# Fitting a minibinder to Schistosoma dihydrofolate reductase

This site on Schistosoma dihydrofolate reductase posed a mixed chemical problem. A strand edge offered backbone hydrogen bonds, the hydrophobic side chains around it needed covering, and acidic residues along the border had to be paired or left in water.

Target sequence: MEFFKSITTKAHPGLKNAVVMGRVTWESIPESFKPLKDRINIVVSSKLSHAPPCVQIVPNLNAAIDLLYNEEFSSIVDEVFIIGGHRLYEVS

Starting binder, 64 residues: LHDLMRIIIIPLNGPGHYQPFFVFSNRRLKRLVEEAKSPEEAEAILQELKERAQKFFDAVQNDQ

Here is the predicted structure of the unmutated complex.
Amino acid sequence: MEFFKSITTKAHPGLKNAVVMGRVTWESIPESFKPLKDRINIVVSSKLSHAPPCVQIVPNLNAAIDLLYNEEFSSIVDEVFIIGGHRLYEVS
Amino acid sequence: LHDLMRIIIIPLNGPGHYQPFFVFSNRRLKRLVEEAKSPEEAEAILQELKERAQKFFDAVQNDQ
Repeated sequence: MEFFKSITTKAHPGLKNAVVMGRVTWESIPESFKPLKDRINIVVSSKLSHAPPCVQIVPNLNAAIDLLYNEEFSSIVDEVFIIGGHRLYEVS
Repeated sequence: LHDLMRIIIIPLNGPGHYQPFFVFSNRRLKRLVEEAKSPEEAEAILQELKERAQKFFDAVQNDQ
């Protein structure tokens, strides 16, 4: 968890990174760590009807990218991390 | 090929568990789109990012 926090939080001065995650990934995060501090939290779900404050919910990934590209976010967002499930250990 | 987007592998969800992340620079995206020669080129850059990100997202989220 600490390596994930360090990597996803480190941004150029004055900017923040964004973390884009699916609903399953979001629900796997312990409640005490939500929303992820010092990062813009974006959850991709067509089925979430309610969100905590300070969390952006978008219906699909294209909408997430469009949101981040908009002028307000484009001036404050440094890097965007799209995270998800994990098949990595099965593949490697 | 460009430094716009990349995949990294990060430990997540406990010991011995690693997750791939798709990472892109929002700053560089904005710059590439602003410096595009035409609206068509700007749209193509954005569409390429969306396609690659979607392929990654589908691959890691699928899966059940």

The binder laid its second strand against the target's, with F22 and F24 hydrogen-bonding through their backbones to target I82 and V80. Its two helices covered the neighbouring surface, including target L61, I65 and Y69.

Every structure and outcome here was computed, not measured in an assay. Each candidate was built on, and compared with, the parent, meaning the best design up to that point.

## I9K

I9K left predicted binding unchanged. Neither side chain at this position in the binder's first strand held a lasting contact with the target, which probably explains the tolerance for charge. The starting design remained the parent.

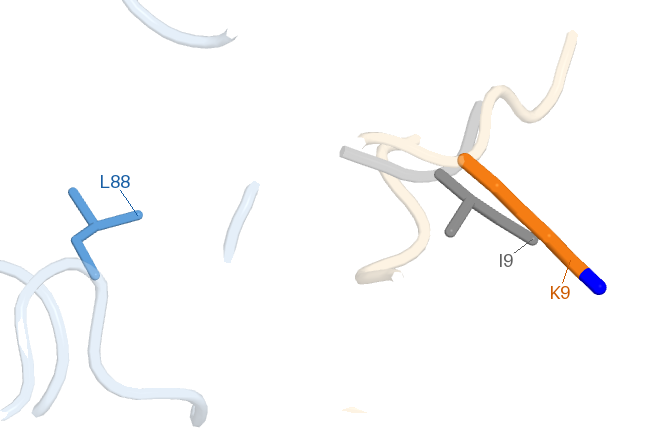
I9K near target L88, with the old side chain gray, the new one orange and target residues blue. Here and below, any dashes link polar atoms that lie close in one sampled model; only those that persist from model to model count as bonds in the text.

## F21R, F22Y and Q61R

Together, F21R, F22Y and Q61R were predicted to weaken binding severely. In the binder's second strand, F21 had covered target F4 and I83, whereas arginine only grazed target I82. Binder Y22 kept the strand pairing, and R61 lost a marginal contact. Putting charge against a hydrophobic patch was a plausible cause, though no substitution was isolated.

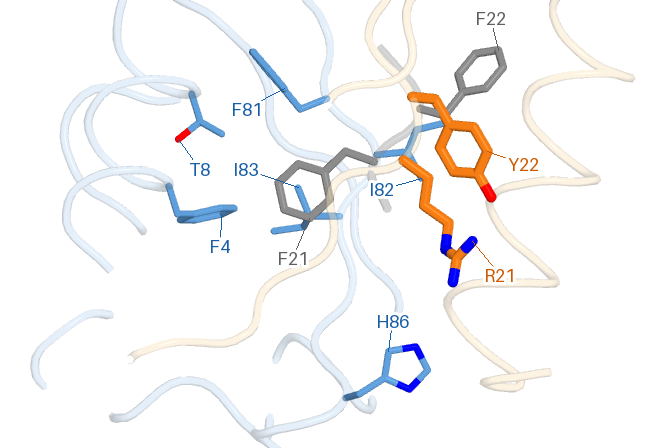
F21R and F22Y with target F4, F81, I82 and I83.

## I8M, F24N and Q54V

Predicted binding fell sharply with I8M, F24N and Q54V. The model could not place this binder reliably, so its contacts could not be read. In the parent, I8 had met target F81, Q54 had met target L61, and F24 had spanned target I65, V80 and I82. A small polar asparagine seemed ill suited to that last job, but the other substitutions may have contributed.

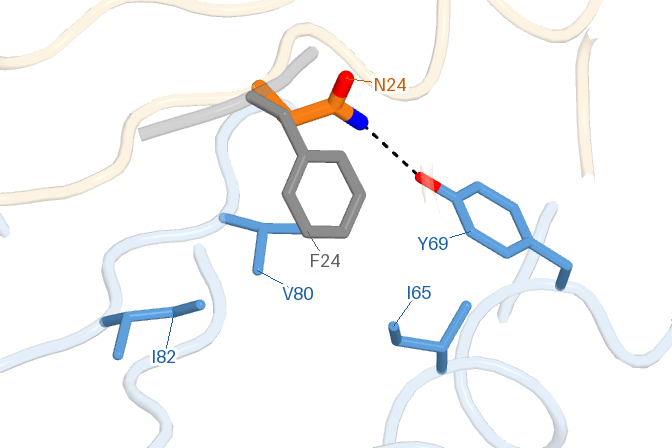
F24N with target I65, Y69, V80 and I82.

## F21L

F21L was predicted to strengthen binding, and this candidate became the parent. Leucine still covered target F4 and I83. Elsewhere, binder F57 exchanged target I82 for M21, while binder I8 and L12 lost hydrophobic contacts. The gain therefore seemed to reflect fit, with a compact aliphatic group settling more comfortably than a rigid ring.

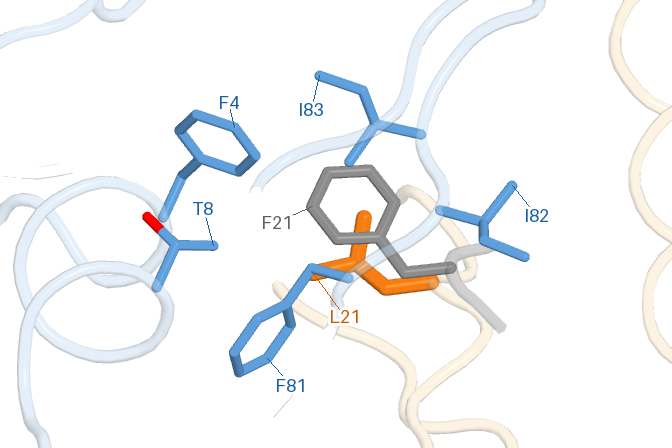
F21L with target F4, F81, I82 and I83.

## K50Y

With K50Y, predicted binding was essentially unchanged. Both side chains, projecting from the binder's second helix, lay against target N62 and I65. Tyrosine replaced the salt bridge to target D66 with a hydrogen bond, apparently an even trade, and lysine was retained.

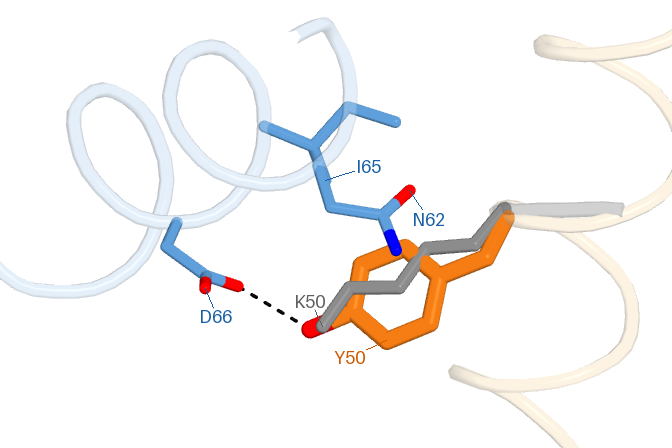
K50Y with target N62, I65 and D66.

## Q19D, N26Y and Q54V

The combination of Q19D, N26Y and Q54V was predicted to impair binding greatly. Aspartate lost the hydrogen bond from binder Q19 to the backbone of target G84, a carbonyl partner being unsuitable for a carboxylate. Binder Y26 gained target Y69 and S74 but left V80, and binder V54 still met target L61. Binder F24 and L49 both lost target I65, leaving several possible causes.

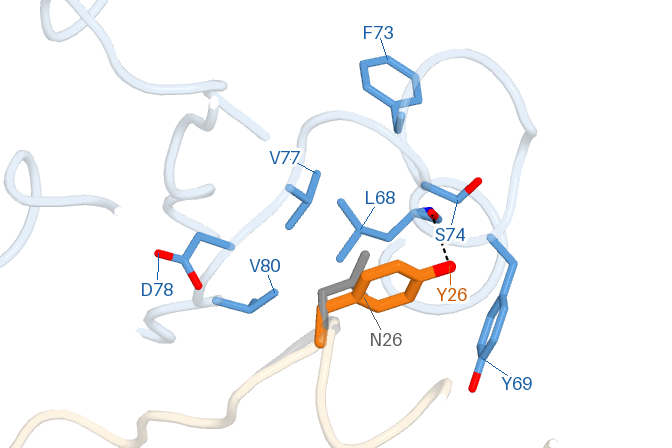
N26Y with target L68, Y69, S74, V77, D78 and V80.

## F56G

F56G reduced predicted binding. The ring, on the binder's second helix, had covered target I82, and glycine offered nothing in its place. Binder F57 picked up that contact, but F24 lost target I65. Both the missing hydrophobic surface and glycine's tendency to loosen helices could have contributed.

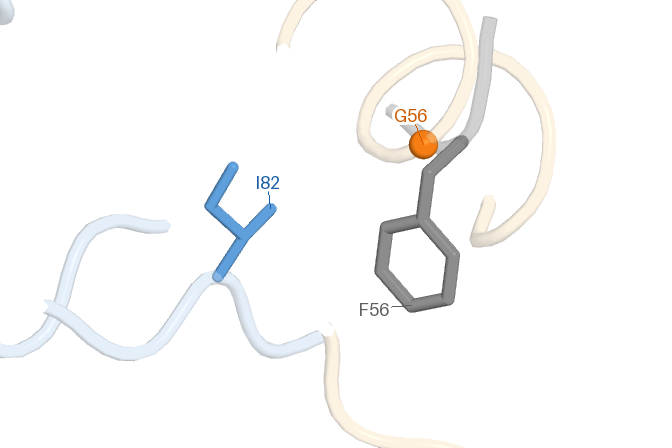
F56G beside target I82.

## L21Y

L21Y was predicted to weaken binding. Tyrosine reached the same target residues, F4 and I83, and binder I8 even regained target F81. Since leucine had now outperformed two aromatics, this patch probably preferred a smaller nonpolar group, and leucine stayed.

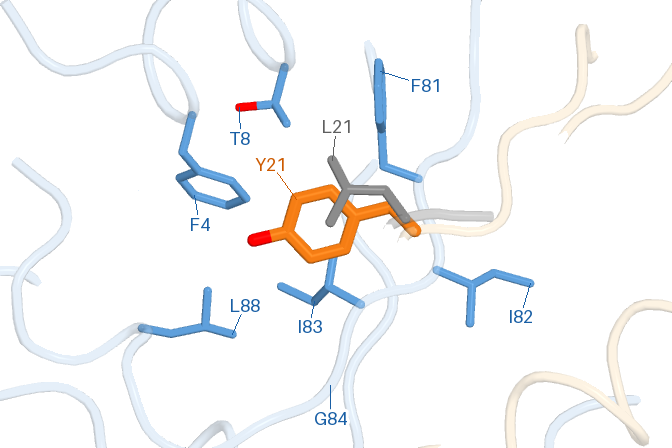
L21Y with target F4, T8, F81, I82 and I83.

## F24M

Predicted binding was reduced by F24M. Methionine preserved the backbone hydrogen bond and side-chain contact with target V80 but missed target I65, which binder L49 also lost. The broad phenyl ring appeared to bridge the target's strand and helix in a way that a slender chain could not.

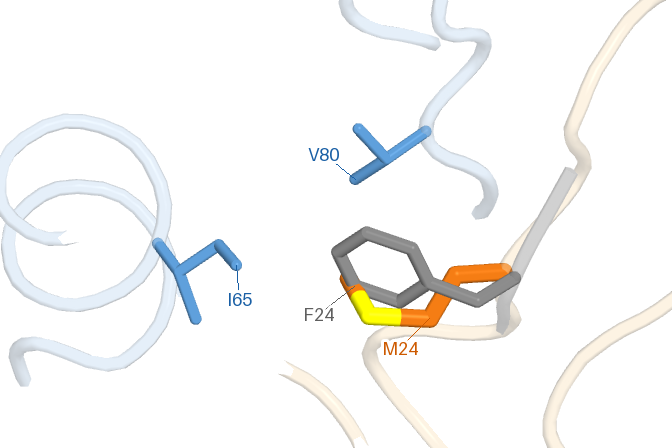
F24M with target I65 and V80.

## I10M, L12I and F24L

I10M, L12I and F24L were jointly predicted to impair binding. Binder M10 added target F3 to its contacts with F4 and I7, and the binder's loop residue 12 shifted from target E90 to V91. Like methionine, leucine at binder position 24 held target V80 but missed I65. That repeated loss was suggestive, although leucine was never tested there alone.

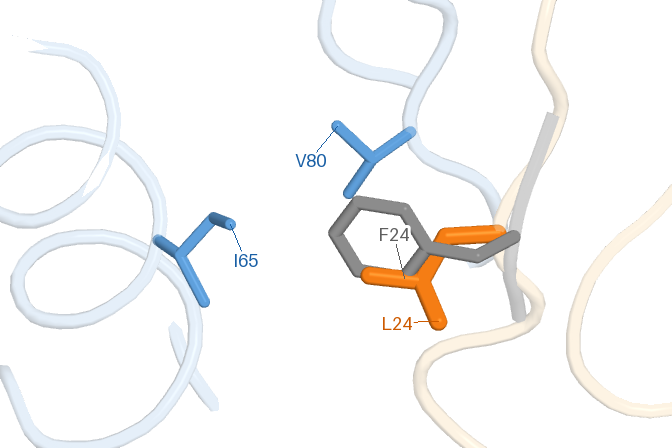
F24L with target I65 and V80.

## N26M, V33I and L46M

Predicted binding improved with N26M, V33I and L46M, and all three were carried forward. In the binder's first helix, M26 gave up asparagine's hydrogen bond to the backbone of target L68 and its contact with V80. It lay instead across target L68, Y69, S74 and V77, keeping the backbone bond to D78.

Binder I33 met target Y69 as valine had, and M46 newly reached that ring from the second helix. Binder K30 also gained a hydrogen bond to the backbone of target S74. A fuller nonpolar enclosure of Y69 was a reasonable explanation, but the credit belonged to the set: tyrosine at binder position 26 had reached the same residues in a much poorer candidate.

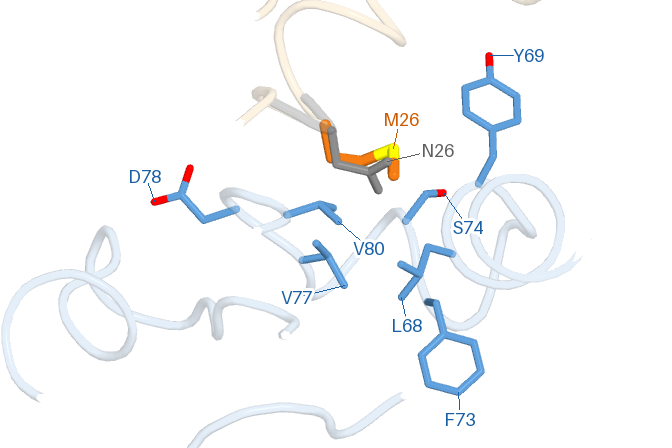
N26M with target L68, Y69, S74, V77 and D78.

## D3H

D3H made no appreciable difference to predicted binding and was not kept. Neither residue engaged the target from this loop near the binder's N-terminus. New contacts from binder P20 and F56 to target G84 brought no evident benefit.

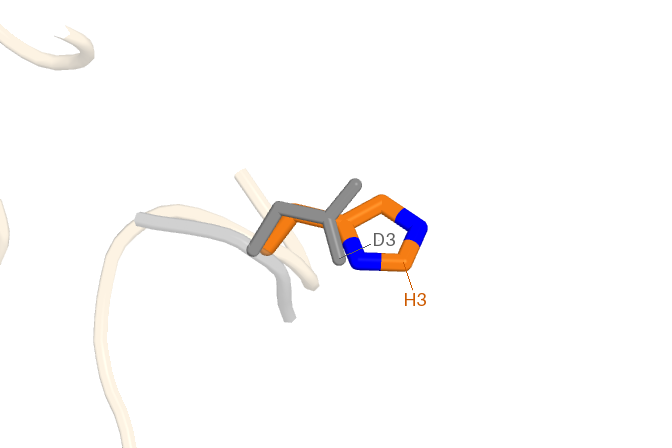
D3H, with no target residue close enough to draw.

## N13P

Predicted binding held steady with N13P. Asparagine in this binder loop had brushed target M1, E2 and S92, while proline brushed target L88 and E90. Such glancing contacts probably contributed little either way, and the parent stood.

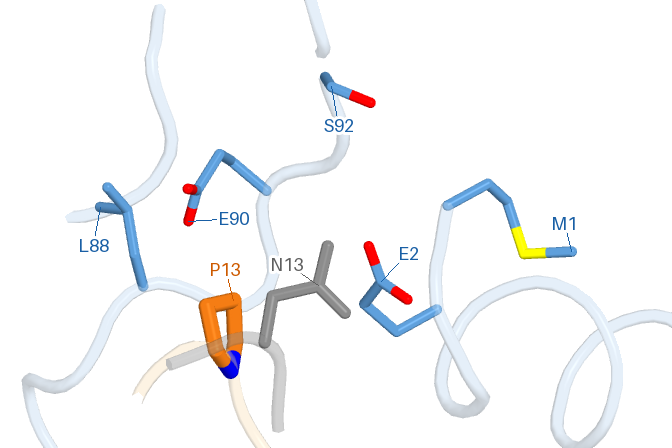
N13P with target M1, E2, L88, E90 and S92.

## Q61E

Q61E was predicted to weaken binding. Glutamine, late in the binder's second helix, had only skimmed target G22 and G84. Glutamate rested against target G22 and hydrogen-bonded to target T25 and the G85 backbone. These added contacts did not explain the decline, though partly burying a charge may have cost more than they returned.

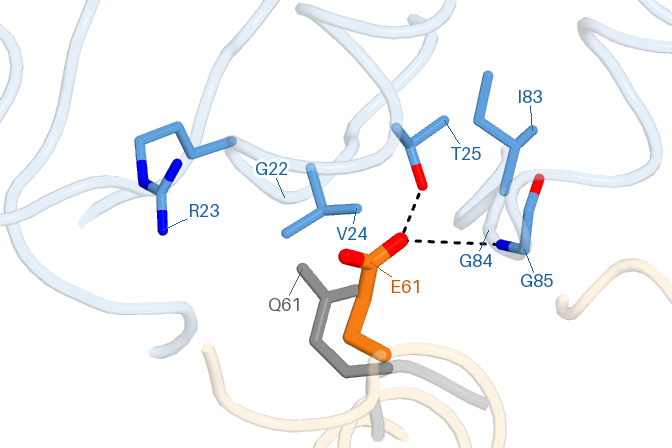
Q61E with target G22, T25, G84 and G85.

## I10V, F22Y and K30R

A large drop in predicted binding followed I10V, F22Y and K30R. The shorter binder V10 kept target I7 but lost F4, and binder R30 moved its hydrogen bond from the backbone of target S74 to that of Y69. Binder Y22 still paired with target I82, while F24 lost target I65 and M26 lost target S74. F22Y had now appeared in two much poorer candidates, but never alone.

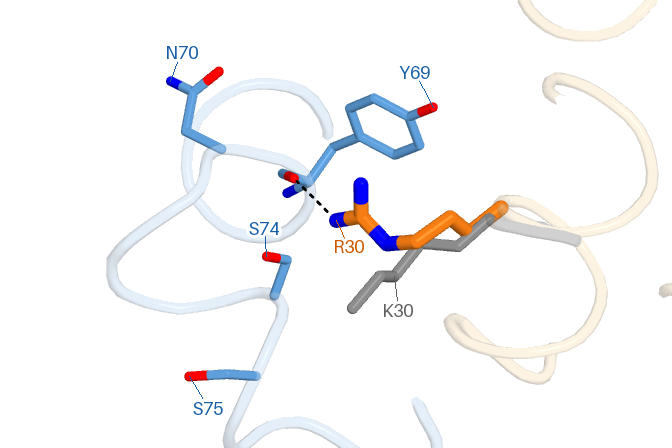
K30R with target Y69, N70, S74 and S75.

## V23W, Q54I and Q64Y

V23W, Q54I and Q64Y together reduced predicted binding. Tryptophan kept valine's contacts with target E79 and F81 and added a hydrogen bond to E79, but binder R6 lost its salt bridge to that glutamate. Binder I54 still met target L61, and binder position 64 stayed clear of the target. The bulky indole may have disturbed the paired strands, since binder F24 also lost target I65.

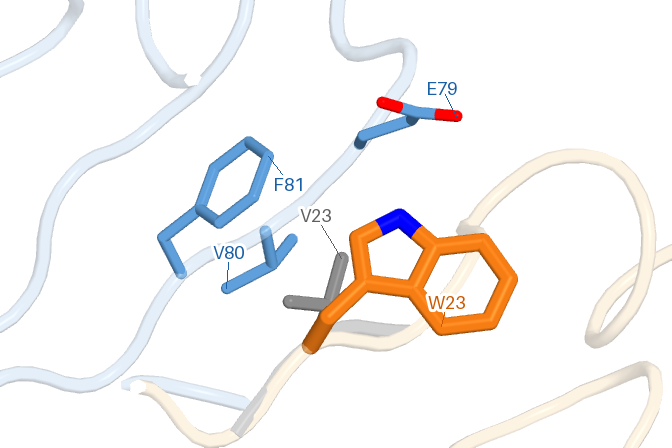
V23W with target E79, V80 and F81.

## K37P

K37P was predicted to impair binding. Neither residue made a persistent target contact from the loop between the binder's helices, so contacts offered no explanation. Proline may have strained the turn that positioned those helices.

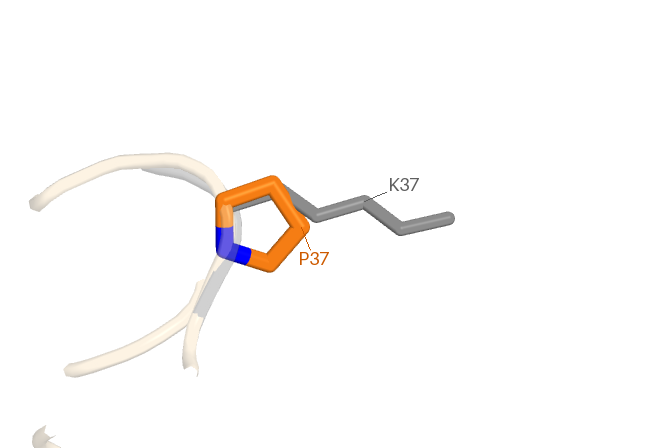
K37P, with no target residue within drawing range.

## The resulting design

The best design carried F21L, N26M, V33I and L46M. Its interface was modelled confidently, and its predicted binding was greatly improved over the start.

Final sequence: LHDLMRIIIIPLNGPGHYQPLFVFSMRRLKRLIEEAKSPEEAEAIMQELKERAQKFFDAVQNDQ

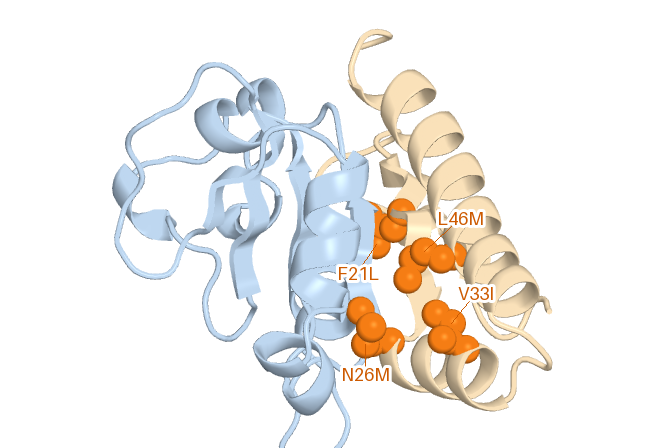
The whole complex, with the target pale blue, the binder pale orange and side chains that differ from the start as orange spheres.

## What this target wants

The predictions favored a strand paired with target V80 and I82, with well-fitted hydrophobic groups on both faces. Binder position 21 did best with leucine against target F4, F81 and I83. Position 24 did best with phenylalanine bridging target I65 and V80, and position 56 needed more than glycine over target I82. Binder I10 and F57, the latter never varied, extended this nonpolar cover.

Around target Y69, the favored arrangement was binder M26, I33 and M46, supported only as a group. At the border, the best design retained salt bridges from binder R6, R27 and K50 to target E79, D78 and D66, although tyrosine served about as well at position 50.

The predictions argued against aromatics at binder position 21, smaller side chains at 24, glycine at 56, glutamate at 61 and proline at 37. Charge at 21 and tyrosine at 22 were suspect, on evidence from combinations only. Overall, they favored a close fit over the hydrophobic surface, and extra contacts alone were a poor guide to predicted binding.